# Minibinder variants against a YdhG-like protein

The target is a YdhG-like domain-containing protein from Bacteroidota.

Target sequence: MNNRHQWRFNVSQRLMEPGTKAFLEFVRKILIPLPGVTEKMCYNTPAFYVNKKIFCRLREDCETFVVQSIERDKWMEAAPLIFYITDHYLNTDYILVDLKTVSPDDLKSLLLTAWRNRAPKKLLEGYERLTQ

Starting binder: MSKESLEVVREQTRFLQETFEKAGGKVGETFYELASLFKKAVEEAYKKANKKDQKILLKYLKQLEPLLKKAKKSIKAQAKAAKQ

Co-folded model of the target and the binder:
């Protein structure tokens, strides 16, 4: 009980920490230019959507990112201390990412793949034509 | 700034330095971009901080600046080597 109350109280303060701000800006620079992407608050932290489908968000601890990944078993096998799930996510296609230790290249790859997996097919086809 | 926020700055600075060292200095553009954004966020915190916290934050900025210079130099060297 006390841990959950204290955790909620600290979220807005944690969002202002330089490390969290840097990671969010890094994520925004990757995702916001992509077609259909919007950012909204979800459970008091930033979340990213493509055409109203959420595909990643910052957890309230501000140290963990939740990312849709159909390849999550591959990531967890490669680095289980960085890429993992909890029981809450067992029957989903989301993976948890430790922001304090994840490489920027891995995070970028995860985010771009999540966008591709959630984006409407028509939107992806338009994007692919423009980037060729 | 709270003590917890200053500790996060210390830990993230150490992580970036260790990542650079463990890679043998062979880091890429995505590392450089994240490290640059972090340095910028620390600079913004420095501008708003009291004198005591500014002294602490300046210590980390002095660590981050040469790290970014080394990273950029390494990225340029890697690009040159790839053309040969």

Every structure and outcome here is a computed prediction, untested by experiment.

## The two contact helices

Round 1 makes the binder mutations L34A and L37F, and predicted affinity falls sharply. In the starting design, these helix 2 leucines share target F26, with L34 also meeting target F23 and P104, and L37 meeting target A22, E25 and K29. The variant cannot be placed reliably. Alanine may leave a hollow and phenylalanine may crowd its neighbours.

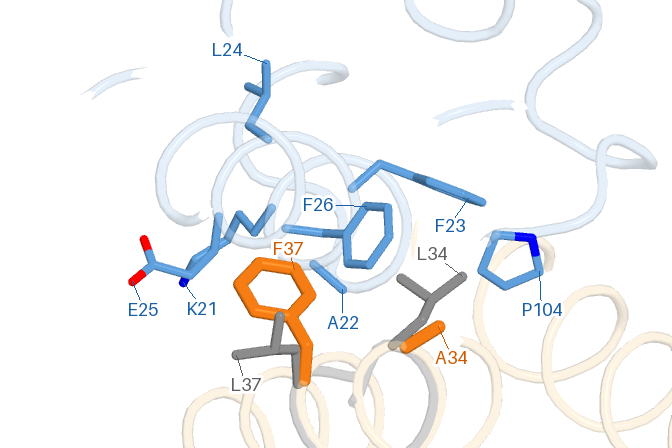
L34A and L37F are overlaid on the earlier pose near target F23, F26 and P104, with old side chains gray, new ones orange and target residues blue. Each close-up shows one of several predicted models, with close polar atoms joined by dashes; a bond that most other predictions lack is treated as absent in the text.

With S2T and S5R in round 2, predicted affinity falls. Binder S2 has no lasting contact, and S5, on helix 1, only grazes target E17. Arginine might seem a natural partner for that glutamate, but no dependable binding mode emerges, and the old contacts do not explain why.

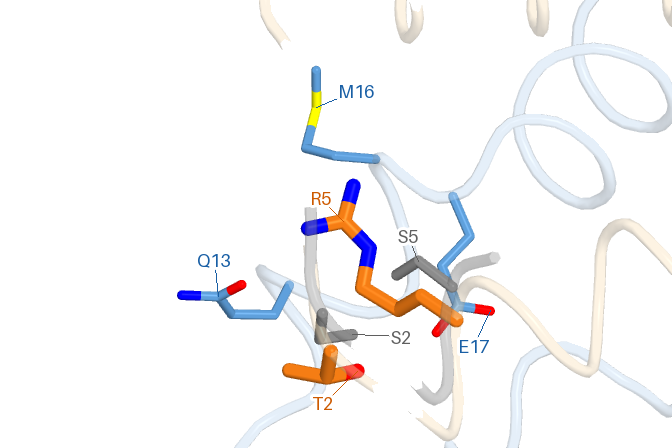
S5R and S2T are shown with target Q13, M16 and E17.

Round 3 combines F15I with T30D, and predicted affinity rises sharply. Binder I15 keeps the phenylalanine's contact with target K100 but gives up T101. Binder D30 stays against target P104, adds F26 and forms a salt bridge with K108, although it trades a hydrogen bond to target D105 for an encounter between negative charges. Binder S5 also gains a hydrogen bond to target E17. Either mutation could drive the gain, and both enter the running best.

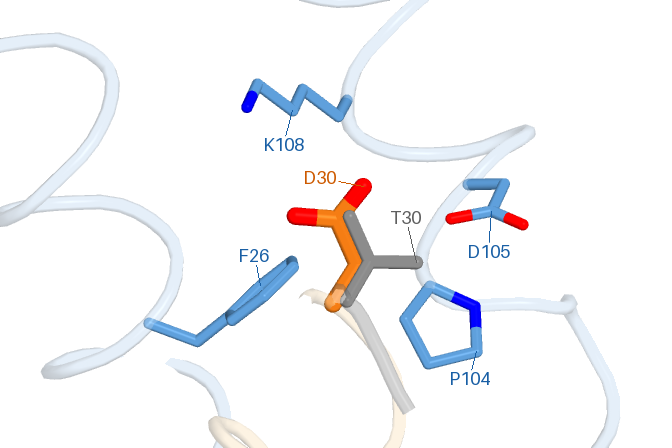
T30D is shown among target F26, P104, D105 and K108.

V8L and D30S follow in round 4, bringing a large rise in predicted affinity. Binder L8 rests against target E17, which the shorter valine hardly reaches. Binder S30 loses the salt bridge but keeps target F26 and P104 and hydrogen-bonds to D105, while binder L37 regains target K29. Closer packing and relief of charge repulsion plausibly both help. This variant becomes the running best.

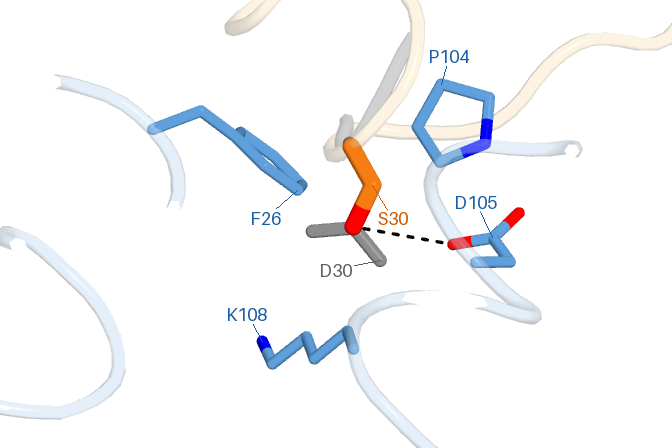
D30S is shown with target F26, P104, D105 and K108.

## Around target E17, F23 and F26

In round 5, Q12E and E33Q send predicted affinity steeply down. In the running best, binder Q12 lies against target F23 and binder E33 against target F26; the variant's placement is uncertain. Net charge is unchanged, so the cost may come from where the charge sits, perhaps a carboxylate partly shielded from water beside target F23.

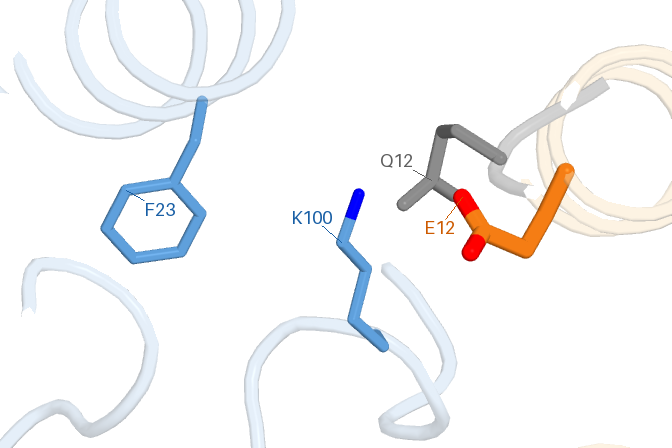
Q12E is shown with target F23 and K100.

Round 6 tries S5H with I15D, and predicted affinity falls a long way. Binder S5 supplies a hydrogen bond to target E17, and binder I15 leans on target K100. Aspartate could in principle pair with that lysine, yet no reliable complex results. Lysine also has a long hydrocarbon stem, which may suit isoleucine better, though the histidine could equally be responsible.

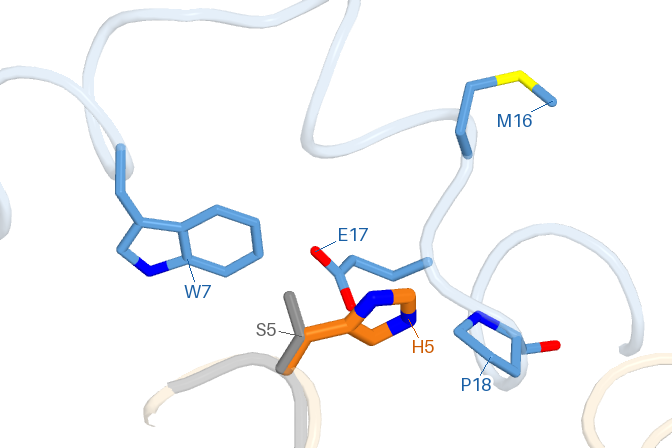
S5H is overlaid on the earlier pose near target M16, E17 and P18.

Q12G and L37F make up round 7, where predicted affinity falls heavily. Glycine removes the side chain that meets target F23 and tends to destabilize helices. Phenylalanine puts a rigid ring where binder L37 fits among target A22, E25, F26 and K29. The new contacts cannot be trusted. As in round 1, L37F has a companion that could account for the loss.

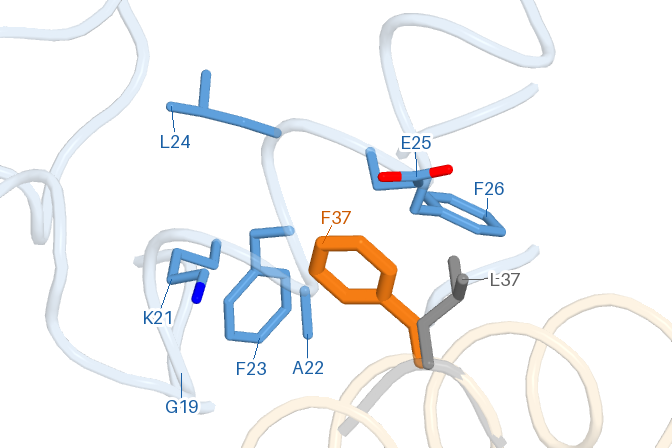
L37F is overlaid on the earlier pose beside target A22, E25 and F26.

Round 8 introduces L8H and S30F, and the fall in predicted affinity is large. Where binder L8 sits firmly on target E17, histidine only skims E17, E63 and K100. Binder F30 keeps the serine's neighbours and reaches target K108, but loses the hydrogen bond to target D105. Touching more residues need not mean fitting better.

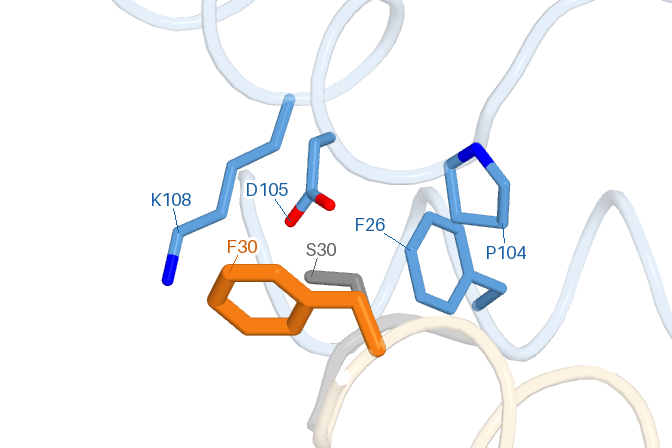
S30F is shown among target F26, P104, D105 and K108.

After Q12M and L34I in round 9, predicted affinity falls sharply. Binder Q12 meets target F23, and binder L34 nestles among target A22, F23, F26 and P104; the variant has no well-defined position. Isoleucine matches leucine in size but branches closer to the backbone, so shape may matter here, although methionine's share is unknown.

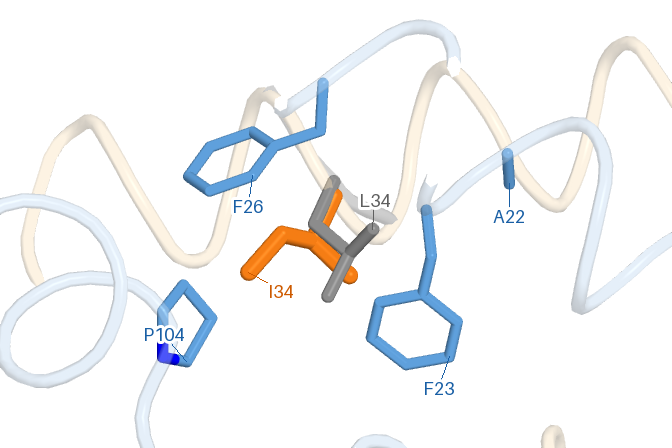
L34I is overlaid on the earlier pose among target A22, F23, F26 and P104.

Round 10 pairs Q12R with S30L, and predicted affinity holds about level. Binder R12 leaves target F23 for G19 and a salt bridge with E17. Binder L30 adds target K108 but lacks the hydrogen bond to D105. Binder S5 also loses its hydrogen bond, and binder L34 and F38 lose target A22. Gains may be offsetting losses, and the running best stays as it is.

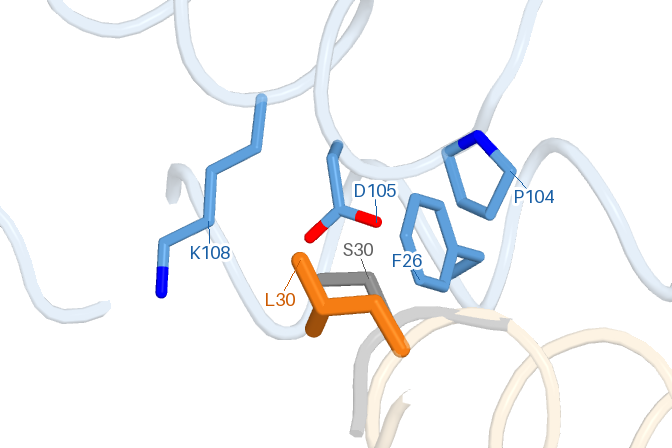
S30L is shown with target F26, P104, D105 and K108.

With round 11's L8S and F38H, predicted affinity falls. Binder S8 still meets target E17 and hydrogen-bonds to the backbone of G19. Binder F38 covers target P18, G19 and A22, whereas histidine merely brushes the latter two. The binder shifts, making new contacts with target P18, G19 and D105 while losing others with E17, A22 and F23. New polar contacts apparently cannot replace the hydrophobic cover.

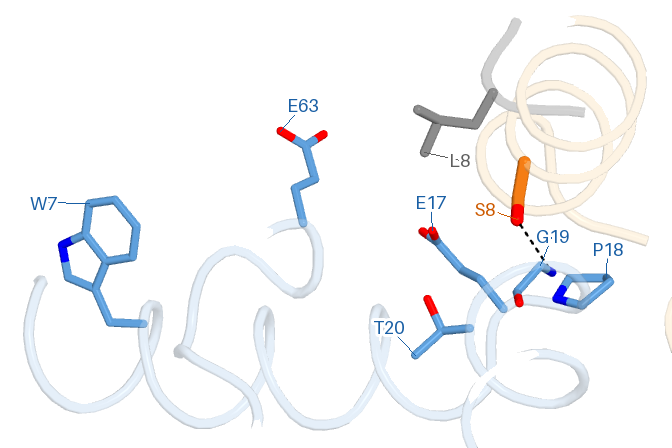
L8S is shown near target E17, P18 and G19.

## The periphery and the face of helix 2

Round 12 makes L6I and A77K, leaving predicted affinity essentially unchanged. Neither binder position, on helices 1 and 3 respectively, holds a contact with the target before or after, which probably explains the indifference. Neither mutation is carried forward.

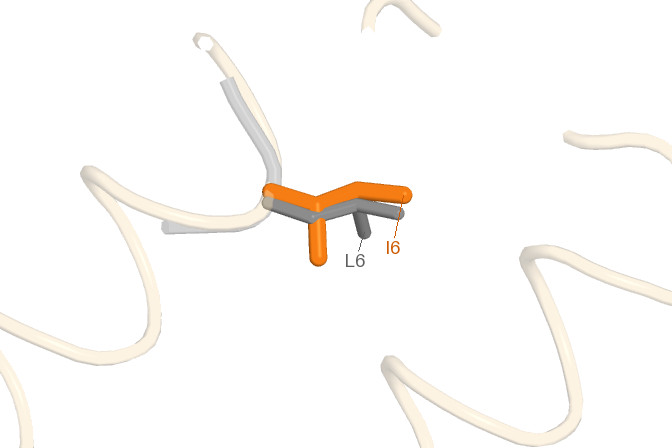
L6I is shown with no target residue near enough to draw.

Q12Y and S30R, in round 13, produce a steep fall in predicted affinity. Larger side chains replace binder Q12, against target F23, and binder S30, hydrogen-bonded to target D105, and no trustworthy arrangement results. Since leucine is accommodated at binder position 30 in round 10, size alone seems an incomplete explanation. Arginine may be repelled by target K108, or tyrosine may fit poorly.

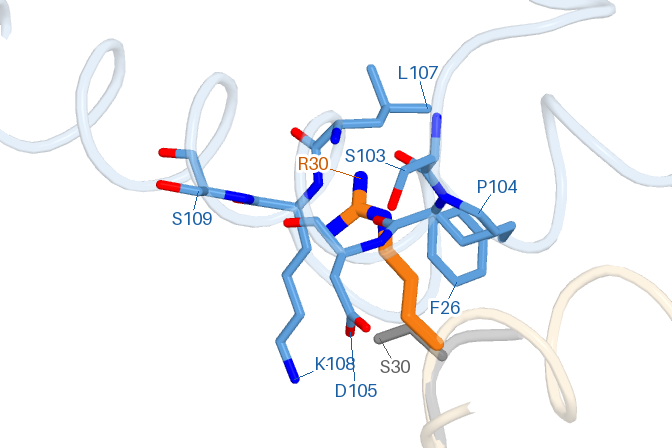
S30R is overlaid on the earlier pose near target F26, P104, D105 and K108.

Round 14 combines S5H and A45I; predicted affinity falls far below that of the running best. Histidine gives up the serine's hydrogen bond and scarcely reaches target E17. Binder I45 presses on target P18, which alanine only grazes. Elsewhere, binder Q12 loses target F23, and binder S30 gains a backbone hydrogen bond to target D105. Both variants containing S5H fare badly, which casts suspicion on it without isolating it.

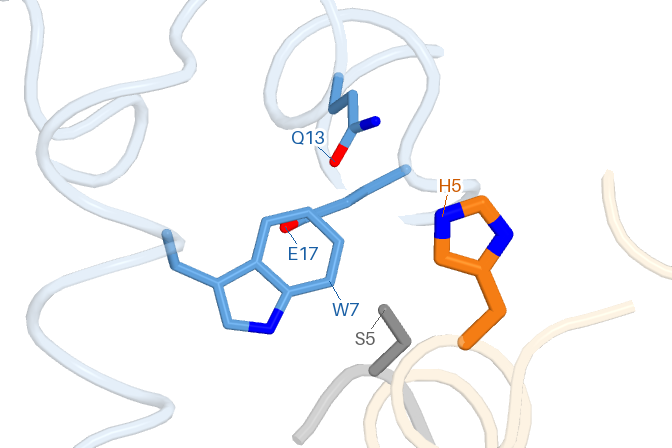
S5H is shown with target W7, Q13 and E17.

In round 15, I15V and L37V lower predicted affinity. Binder V15 still meets target K100, but binder V37 keeps only target A22 and E25, losing F26 and K29. The contacts point to the shorter reach at position 37 as the likelier cause.

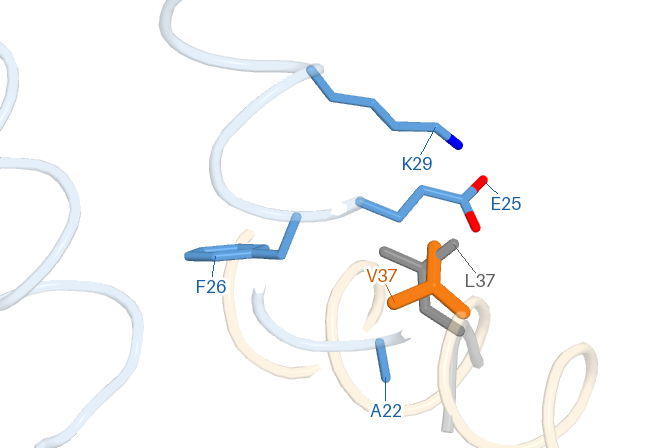
L37V is shown beside target A22, E25, F26 and K29.

Round 16 tests L8I with A45V, and predicted affinity falls. Binder I8 retains target E17, and binder V45 makes fuller contact with target P18 than alanine does, so the contacts do not explain the loss. Both new residues are beta-branched and generally less favorable in helices, which might contribute.

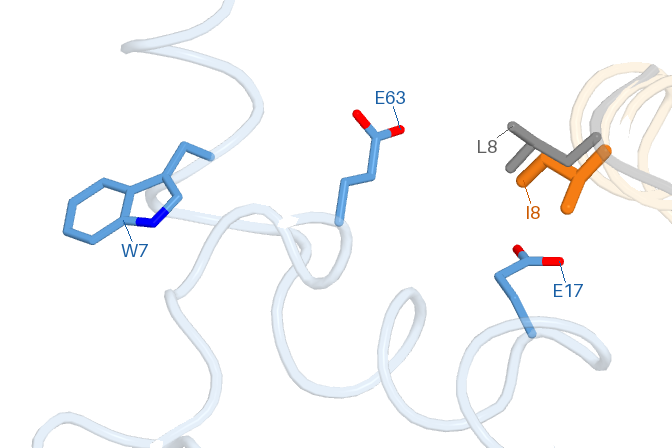
L8I is shown with target W7, E17 and E63.

F31N and V42I, in round 17, leave predicted affinity about where it is. Binder N31 settles against target P104, which the phenylalanine only brushes, while binder position 42 stays at the fringe of target P18. Both sites seem to tolerate these mutations, but neither mutation is kept.

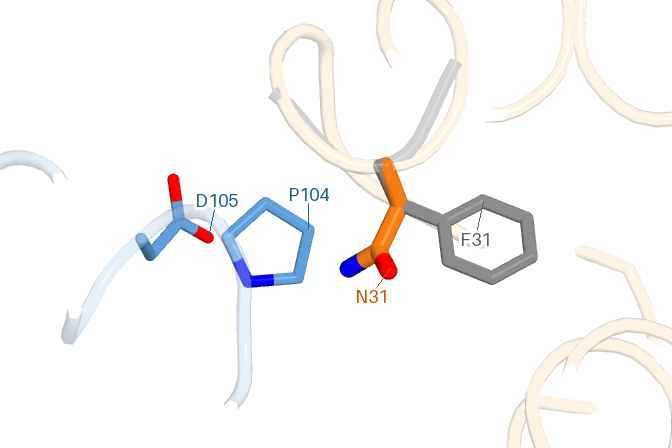
F31N is shown near target P104 and D105.

## What the target wants from a binder

The best design overall comes from round 4. It differs from the start by V8L, F15I and T30S, and its predicted affinity is far higher, with a confidently modelled interface.

Best binder: MSKESLELVREQTRILQETFEKAGGKVGESFYELASLFKKAVEEAYKKANKKDQKILLKYLKQLEPLLKKAKKSIKAQAKAAKQ

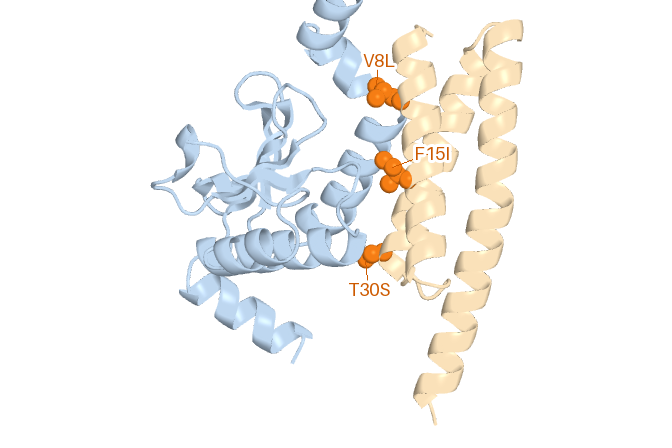
The whole complex is shown with the target pale blue, the binder pale orange and the side chains that differ from the start as orange spheres.

The predictions favor a hydrophobic face on binder helix 2. Leucines at 34 and 37 cover the target surface around A22, F23 and F26, and binder F38 covers target P18, G19 and A22. At one end, a small, neutral binder S30 hydrogen-bonds to target D105; at the other, binder E44 pairs with target K21.

On binder helix 1, they favor serine at 5 and leucine at 8, both engaging target E17, and isoleucine at 15 against target K100. Glutamine suits binder position 12, beside target F23, and arginine is tolerated there when accompanied by S30L.

The predictions discourage reshaping the binder's leucines at 34 and 37, placing histidine at 5, 8 or 38, adding negative charge at 12 or 15, putting phenylalanine or arginine at 30, and enlarging A45. Because the mutations come in pairs, each of these preferences remains an inference.